Varying a nanobody against a YdhG-like protein

The surface this nanobody covers is mainly two helices and the loop following the first, a mix of charged side chains, hydrophobic patches and exposed backbone. It belongs to a YdhG-like domain-containing protein from the Parcubacteria group.

Target sequence: MIKTDIHLDELTEKSELLKRLHEVVLSAHPKIEHRLFPIYIVYSLGEQTVALIYYKGKLVKEGGLYIGLHLNEPPKNKKFVSAADIKYLGITHGAHVKNVGQLTPQALDTIRAIGRI

Starting nanobody: QVQLVESGGGLVRTGGSLRLSCAASGSDFRYSIVKWYRQAPGLQREWIATIYNPRRIRYASSVEGRFTGSRENEETVYLYLNNLEPEDTAVYYCEVFDFSTARTYWGQGTQVTVSS

Computed backbone of the complex, before any changes:
């Protein structure tokens, strides 16, 4: 548990966007846990995957990040579209995020909705 | 623009307690992640706590168990300092990242002095 946070600290030190997006996801619910993988971070609330962030690999080869969310209702923010193509169990919608400016209040509300499972 | 004001510092004896506050204006504080730092004379700034939400707070090992963060509302964050020791003497700062400006803001700091 402690060692995964050390490696993530290095990634977030080099990417302001990843740092801020990670913090927003954690702010959605006090019991969200995360686990770092080679190309993405998985976020869980109990046994439910509630979010993931691709920070490397094919999905984000053109730059930025991809955030996938577990949403019980269609999002109001139209930037979040169906995530069926990524074929990850529990993830219903997602968006590409190129910079912190795209994290508008409505986008932040959408991300934080994962805490209402 | 975001404006941050820390308050609650002062002089207190060893073993005493203080409550610091960080109040923000001009920011959508409900999305903000608040961090507390301190800087003693001649030392580098030291991270002491990150408040992600009301119930998720991380602490530096040097203060864990003695300091407690809380978020009372969308405009104010607190840091409760208990069992203070002389080495806790420092200027305490809050830091907020504001998403609308994509910038980090700091308060002016509040002095905490712990006497023997």
């Amino acid at each position: 548990m402690i060692k995964t946070d050390i490696h993530l600290d290095e990634l977030t030190e080099k990417s302001e966007l990843l740092k801020r997006l990670h913090e927003v996801v954690l702010s959605a619910h006090p019991k969200i846990e995360h686990r770092l993988f080679p190309i993405y971070i998985v976020y869980s609330l109990g046994e439910q995957t509630v979010a993931l962030i691709y920070y490397k690999g094919k999905l984000v080869k053109e730059g930025g990040l991809y955030i996938g969310l577990h949403l019980n209702e269609p999002p109001k923010n139209k930037k979040f579209v169906s995530a069926a193509d990524i074929k990850y169990l529990g993830i219903t919608h997602g968006a590409h995020v190129k910079n912190v400016g795209q994290l508008t209040p409505q986008a932040l509300d959408t991300i934080r909705a994962i805490g209402r499972i | 623009q975001v404006q941050l004001v820390e308050s609650g510092g002062g002089l207190v004896r060893t073993g005493g307690s203080l409550r610091l506050s960080c109040a923000a204006s001009g920011s959508d504080f409900r999305y903000s992640i608040v961090k507390w730092y301190r800087q003693a004379p001649g030392l580098q700034r030291e991270w002491i706590a990150t408040i992600y939400n009301p119930r998720r707070i991380r602490y530096a090992s040097s203060v864990e168990g003695r300091f407690t963060g809380s978020r009372e509302n969308e405009e104010t964050v607190y840091l409760y300092l208990n069992n203070l020791e002389p080495e806790d003497t420092a200027v305490y700062y809050c830091e907020v990242f504001d998403f609308s400006t994509a910038r980090t803001y700091w308060g002016q700091g509040t002095q905490v002095t712990v006497s023997s």

At the outset, the binder's CDR1 reaches target Glu23 on the first helix and Asp109 on the second. CDR2 follows the target from Glu23 into the loop around Pro30, and CDR3 lies across both helices. All structures here, and all judgments of whether binding rises, falls or holds, are computed rather than measured. Each variant is built on the best design so far, called the reference, and compared with it.

1. Introducing tyrosine in place of Asp28 and leucine in place of both Ile33 and Arg56 sharply lowers predicted affinity. In the reference, Ile33 rests on target Glu23, while Arg56 lies against target Leu26 and Pro30 and hydrogen-bonds to the Ile32 backbone. A leucine side chain cannot make that bond, which may contribute.

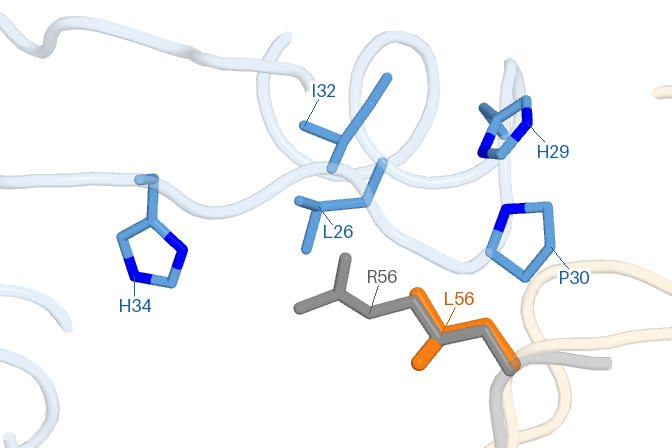
Leucine (orange) in place of Arg56 (gray), with target Leu26, Pro30 and Ile32 in blue. The close-ups each come from a single predicted structure, whose polar contacts are dashed; some don't hold up in repeat predictions, and the text doesn't count them.

2. With leucine in place of Tyr31, serine in place of Asn53 and lysine in place of Arg56, the predicted outcome is a much less stable complex. The original side chains hydrogen-bond to target Asp109 and the backbone of Ser27 and Ile32, respectively. The variant cannot be placed reliably, so which loss matters is unclear.

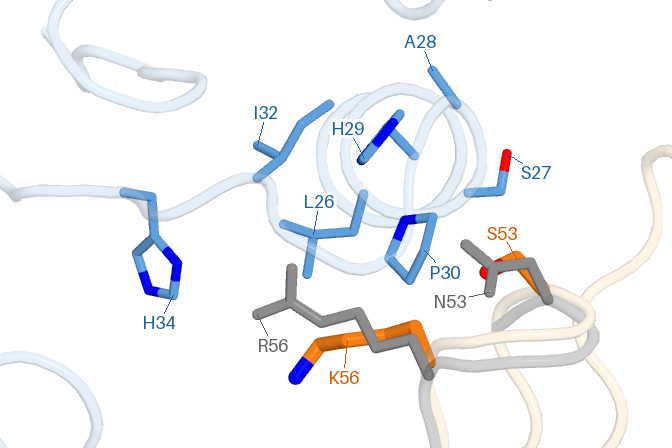
Lysine in place of Arg56 and serine in place of Asn53, with target Ser27, Pro30 and Ile32.

3. The verdict on arginine in place of Lys35 and asparagine in place of Pro54 is reduced predicted binding. Lys35 pairs with target Glu23 near the positive Lys19 and Arg20, while Pro54 has no steady contact. Charge is conserved, and without a dependable pose the decline is unexplained.

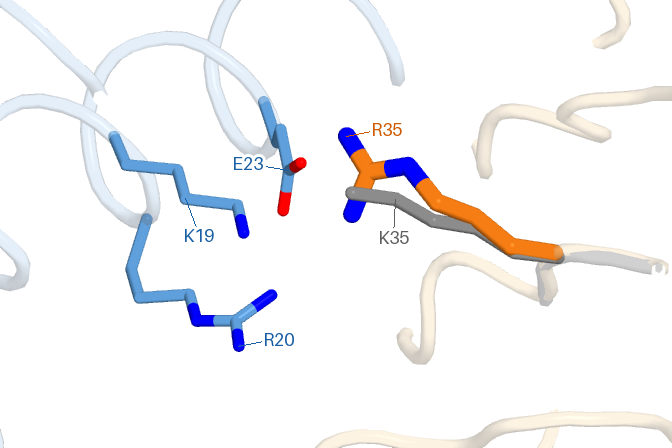
Arginine in place of Lys35, with target Lys19, Arg20 and Glu23.

4. Introducing valine in place of Tyr31 and threonine in place of Ile33 greatly lowers computed affinity. Tyr31 covers target Pro105, Leu108 and Asp109, and Ile33 meets target Glu23. Smaller side chains could loosen both helix contacts together.

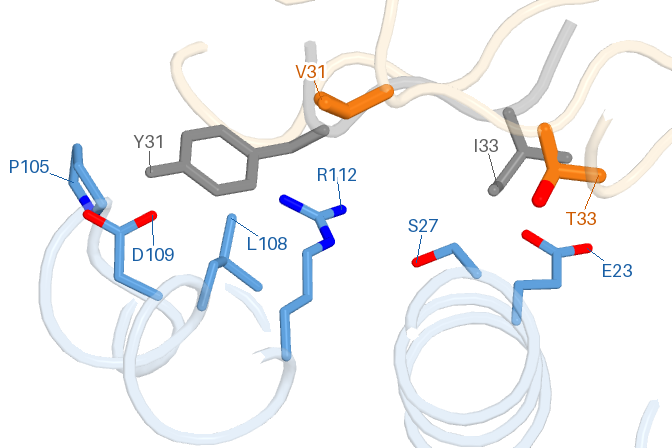
Valine in place of Tyr31 and threonine in place of Ile33, with target Glu23, Pro105 and Asp109.

5. Tryptophan in place of Tyr31, with tyrosine in place of Arg58, strongly destabilizes the modelled complex. The replacements remove the hydroxyl near target Asp109 and the charge that pairs with target Asp5. No trustworthy pose emerges to separate these possible causes.

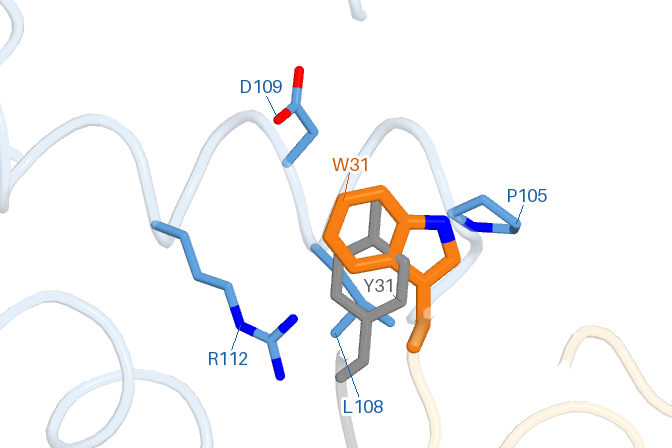
Tryptophan in place of Tyr31, with target Pro105, Leu108 and Asp109.

6. For glycine in place of Tyr52 and leucine in place of Phe97, the verdict is much weaker predicted binding. Tyr52 lies on target Glu23 and Leu26, and Phe97 on target Arg20 and Val100. Removing both rings probably leaves the interface poorly filled.

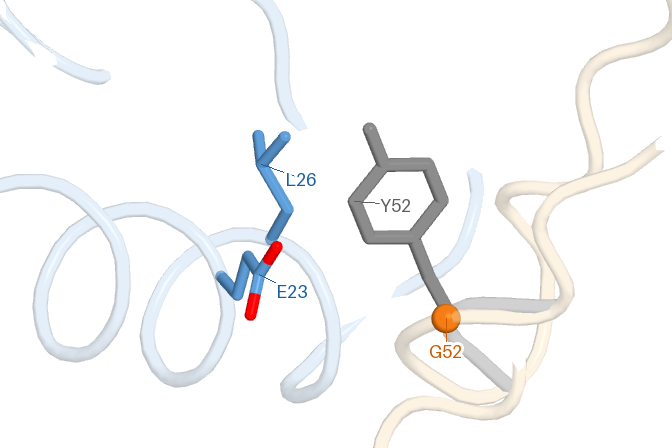
Glycine in place of Tyr52, with target Glu23 and Leu26.

7. Introducing valine in place of Tyr31, lysine in place of Arg56 and tyrosine in place of Phe99 markedly lowers expected affinity. Phe99 sits among target Arg20, Val24, Val100, Leu103 and Leu108. A hydroxyl may suit that largely nonpolar patch badly, though the other replacements also alter hydrogen-bonding residues.

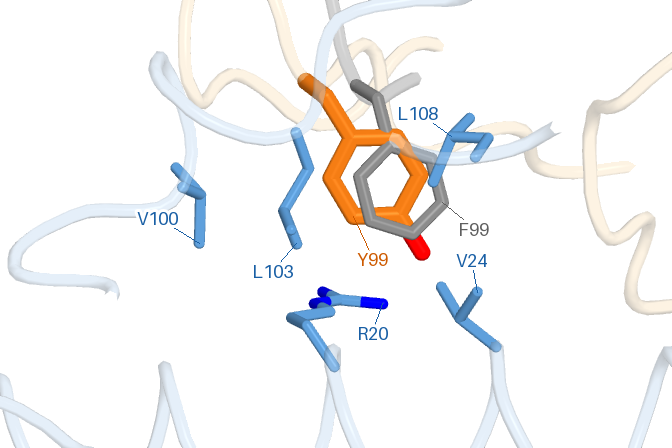
Tyrosine in place of Phe99, with target Val24, Val100, Leu103 and Leu108.

8. Asparagine in place of Pro54, with leucine in place of Phe99, strongly stabilizes the modelled complex, and this becomes the reference. The binder shifts: Leu99 meets target Ser27 and Arg112 instead of the nonpolar patch, and Tyr31 leaves target Leu108 and Asp109. Asn54, unlike the proline, touches target Pro30 and hydrogen-bonds to the Leu26 backbone, while Arg56 gains a bond to the backbone of target His29. A better grip on the loop plausibly outweighs the losses, but neither replacement can be credited alone.

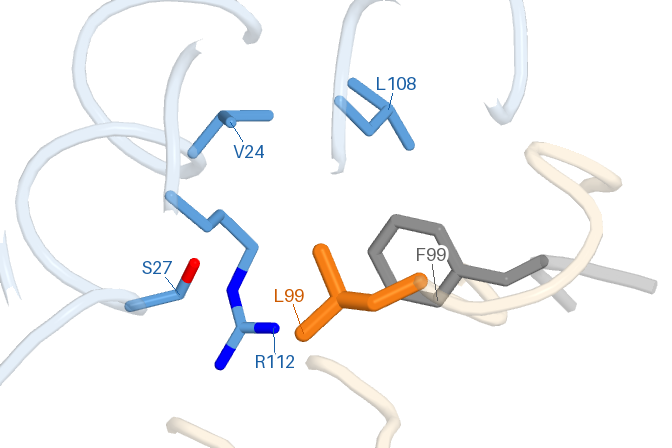
Leucine in place of Phe99, with target Val24, Ser27, Leu108 and Arg112.

9. The verdict on arginine in place of Lys35 and aspartate in place of Ser100 is improved predicted binding, and both enter the reference. Where lysine paired only with target Glu23, the longer arginine also reaches Glu16 and rests against Lys19. Binder Trp47 and Thr50 join in on that helix, although binder Thr104 loses its bond to target Arg20. Asp100, like the serine, only grazes target Pro105, so arginine seems the likelier contributor.

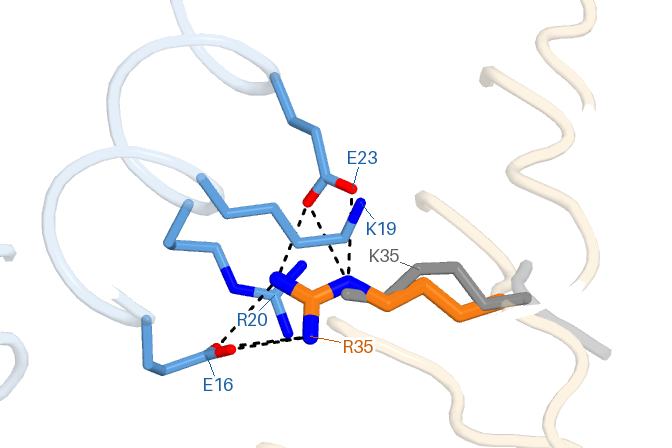
Arginine in place of Lys35, with target Glu16, Lys19, Arg20 and Glu23.

10. Introducing lysine in place of Arg30, histidine in place of Tyr31 and serine in place of Arg58 raises predicted affinity, and all three carry forward. Positions 30 and 31 have no steady contact before or after, and position 58 merely stops brushing target Asp9 and His34. The contacts do not explain this gain.

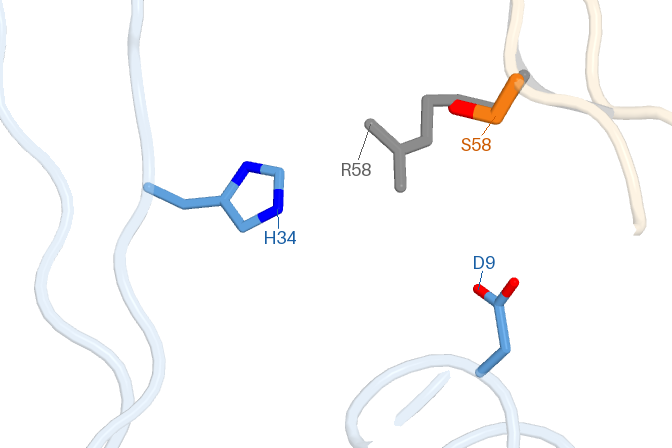
Serine in place of Arg58, with target Asp9 and His34.

11. With histidine in place of Asn53, lysine in place of Arg56 and arginine in place of Leu99, the computed outcome is a far less stable complex. No reliable pose results. Lysine probably cannot reproduce arginine's bonds to the backbone of target His29, Pro30 and Ile32, and Arg99 would bring positive charge toward target Arg112.

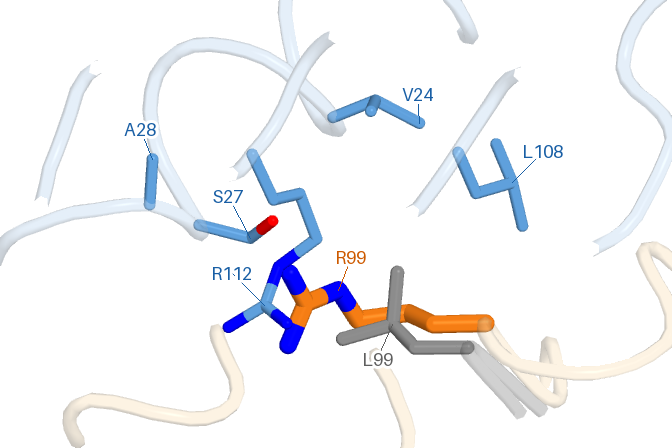
Arginine in place of Leu99, with target Ser27, Leu108 and Arg112.

12. For serine in place of Arg35, tyrosine in place of Asn53 and methionine in place of Arg56, the verdict is greatly reduced predicted binding. The binder docks differently, presumably for want of the old salt bridges and backbone bonds. Ser35 only skims the target's Arg35 and Phe37, Tyr53 grazes target Lys87, and Met56 finds no steady partner.

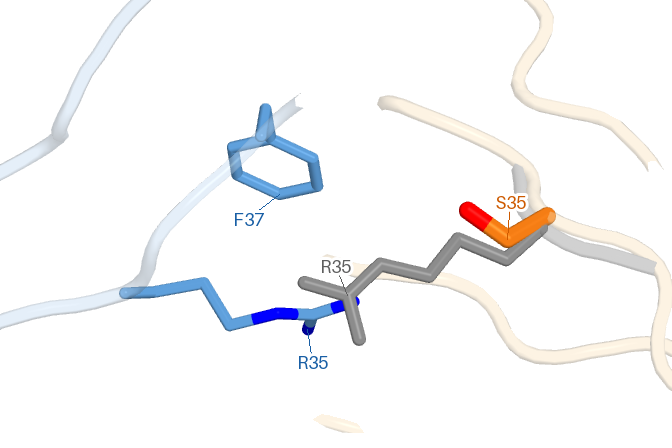
Serine in place of binder Arg35, with the target's own Arg35 and Phe37.

13. Introducing serine in place of Arg56 and valine in place of Thr101 sharply lowers computed affinity. Thr101 hardly reaches target Pro105, so suspicion falls on position 56, where serine is probably too short to span the target loop.

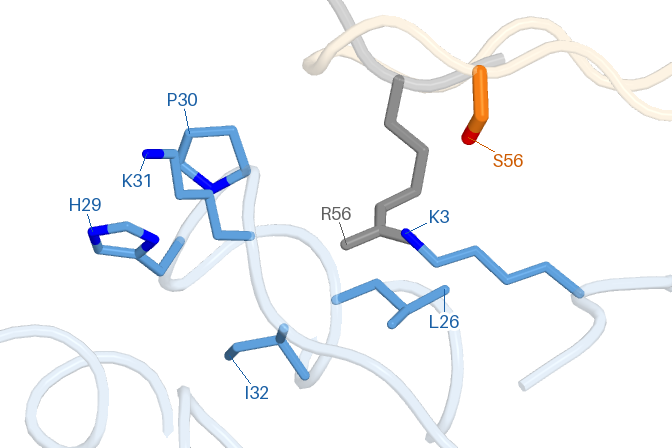
Serine in place of Arg56, with target Leu26, His29, Pro30 and Ile32.

14. Lysine in place of Arg35, proline in place of Asn54 and phenylalanine in place of Leu99 together strongly destabilize the modelled complex. These starting residues shift the pose, and Phe99 returns to target Val24, Leu103 and Leu108. That burial apparently cannot repay losing the salt bridge to target Glu16 and Asn54's bonds to the target backbone at Leu26 and Ser27.

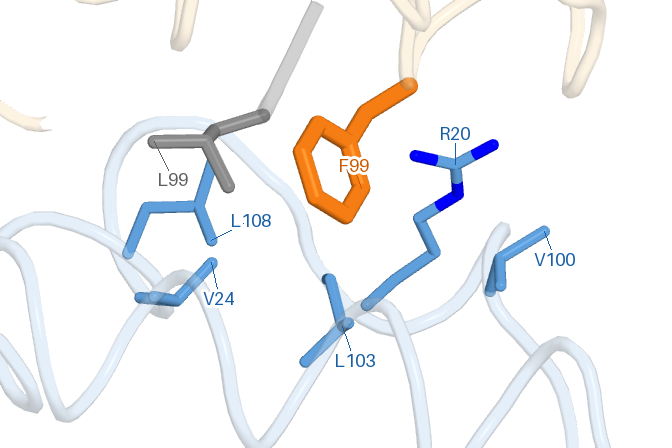
Phenylalanine in place of Leu99, with target Arg20, Val24, Leu103 and Leu108.

15. The verdict on asparagine in place of Ile33 and isoleucine in place of Arg56 is much weaker predicted binding. Asn33 keeps target Glu23 but loses Ser27, Ile56 lets go of the loop, and binder Thr50 and Asn53 lose their hydrogen bonds. New bonds from Leu99 and Asp100 to target Arg112 seem insufficient compensation.

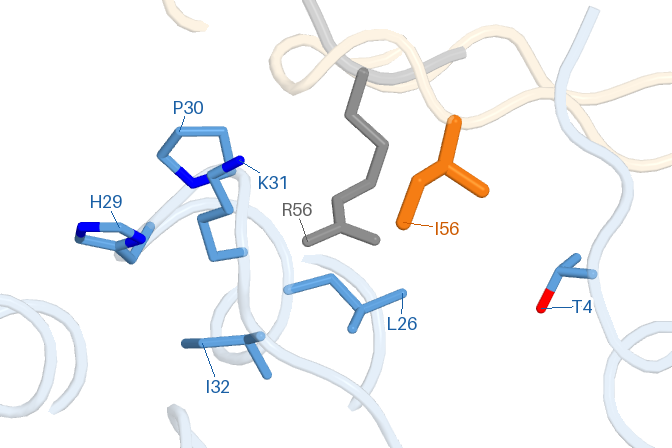
Isoleucine in place of Arg56, with target Leu26, His29, Pro30 and Ile32.

16. Introducing glutamine in place of Arg35 and serine in place of Asp98 greatly lowers expected affinity. Asp98 makes only glancing contact with target Leu108. The likelier cause, though the pose is uncertain, is that neutral glutamine cannot form salt bridges with target Glu16 and Glu23.

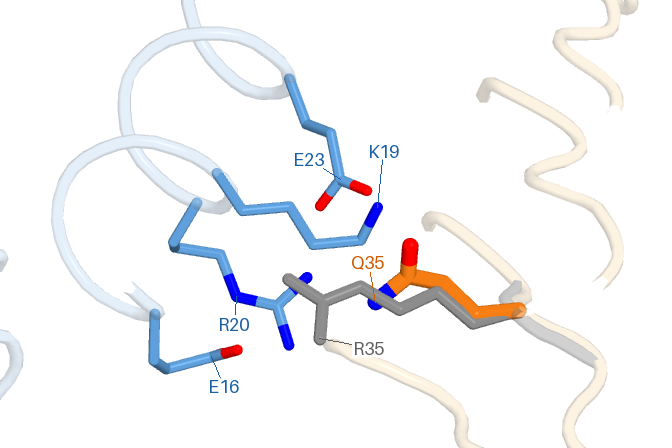
Glutamine in place of Arg35, with target Glu16, Lys19, Arg20 and Glu23.

17. With lysine in place of Arg35 and phenylalanine in place of Asn54, the predicted outcome is a less stable complex. Lysine keeps target Glu23 but misses Glu16. Phe54 lies along the target from Ser27 to Pro30 without asparagine's hydrogen bonds, and Arg56 loses its bond to target His29. The added packing may only partly offset these losses.

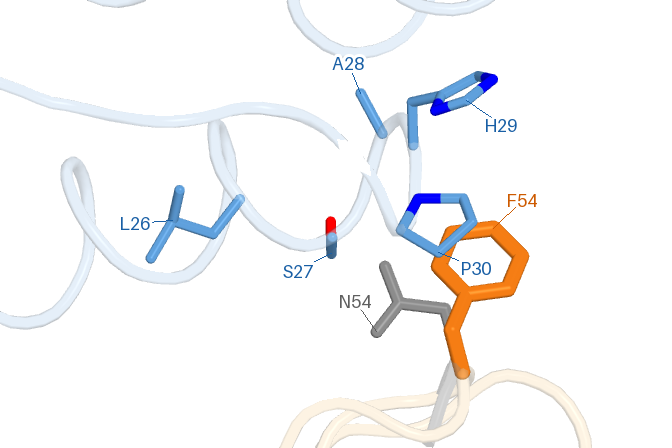
Phenylalanine in place of Asn54, with target Leu26 through Pro30.

The best design overall is variant 10, which combines the replacements of variants 8, 9 and 10. Its interface is confidently modelled, and it is predicted to bind far better than the starting nanobody.

Final sequence: QVQLVESGGGLVRTGGSLRLSCAASGSDFKHSIVRWYRQAPGLQREWIATIYNNRRISYASSVEGRFTGSRENEETVYLYLNNLEPEDTAVYYCEVFDLDTARTYWGQGTQVTVSS

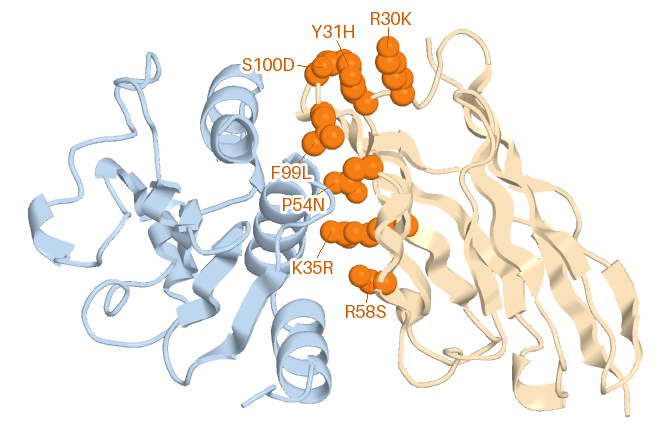
The final complex, with the target pale blue, the binder pale orange and side chains that differ from the start as orange spheres.

The predictions favor a binder that hydrogen-bonds to the target's exposed backbone from Leu26 to Ile32, using asparagines at 53 and 54 and arginine at 56. On the first helix they favor a long, positive side chain at 35, with arginine reaching target Glu16 and Glu23, supported by binder Ile33, Trp47, Thr50 and the aromatic Tyr52. In CDR3, Glu95 pairs with target Arg20 and the Phe97 ring spans target Arg20 and Leu108. A modest hydrophobic residue at 99 may permit this arrangement, since Arg35 and Asn54 fare poorly alongside Phe99 but well in designs carrying Leu99.

The predictions disfavor replacing Arg56, even with lysine, neutralizing position 35, or stripping the rings from 52 and 97. Because every variant combines replacements, these preferences remain inferences about the individual positions.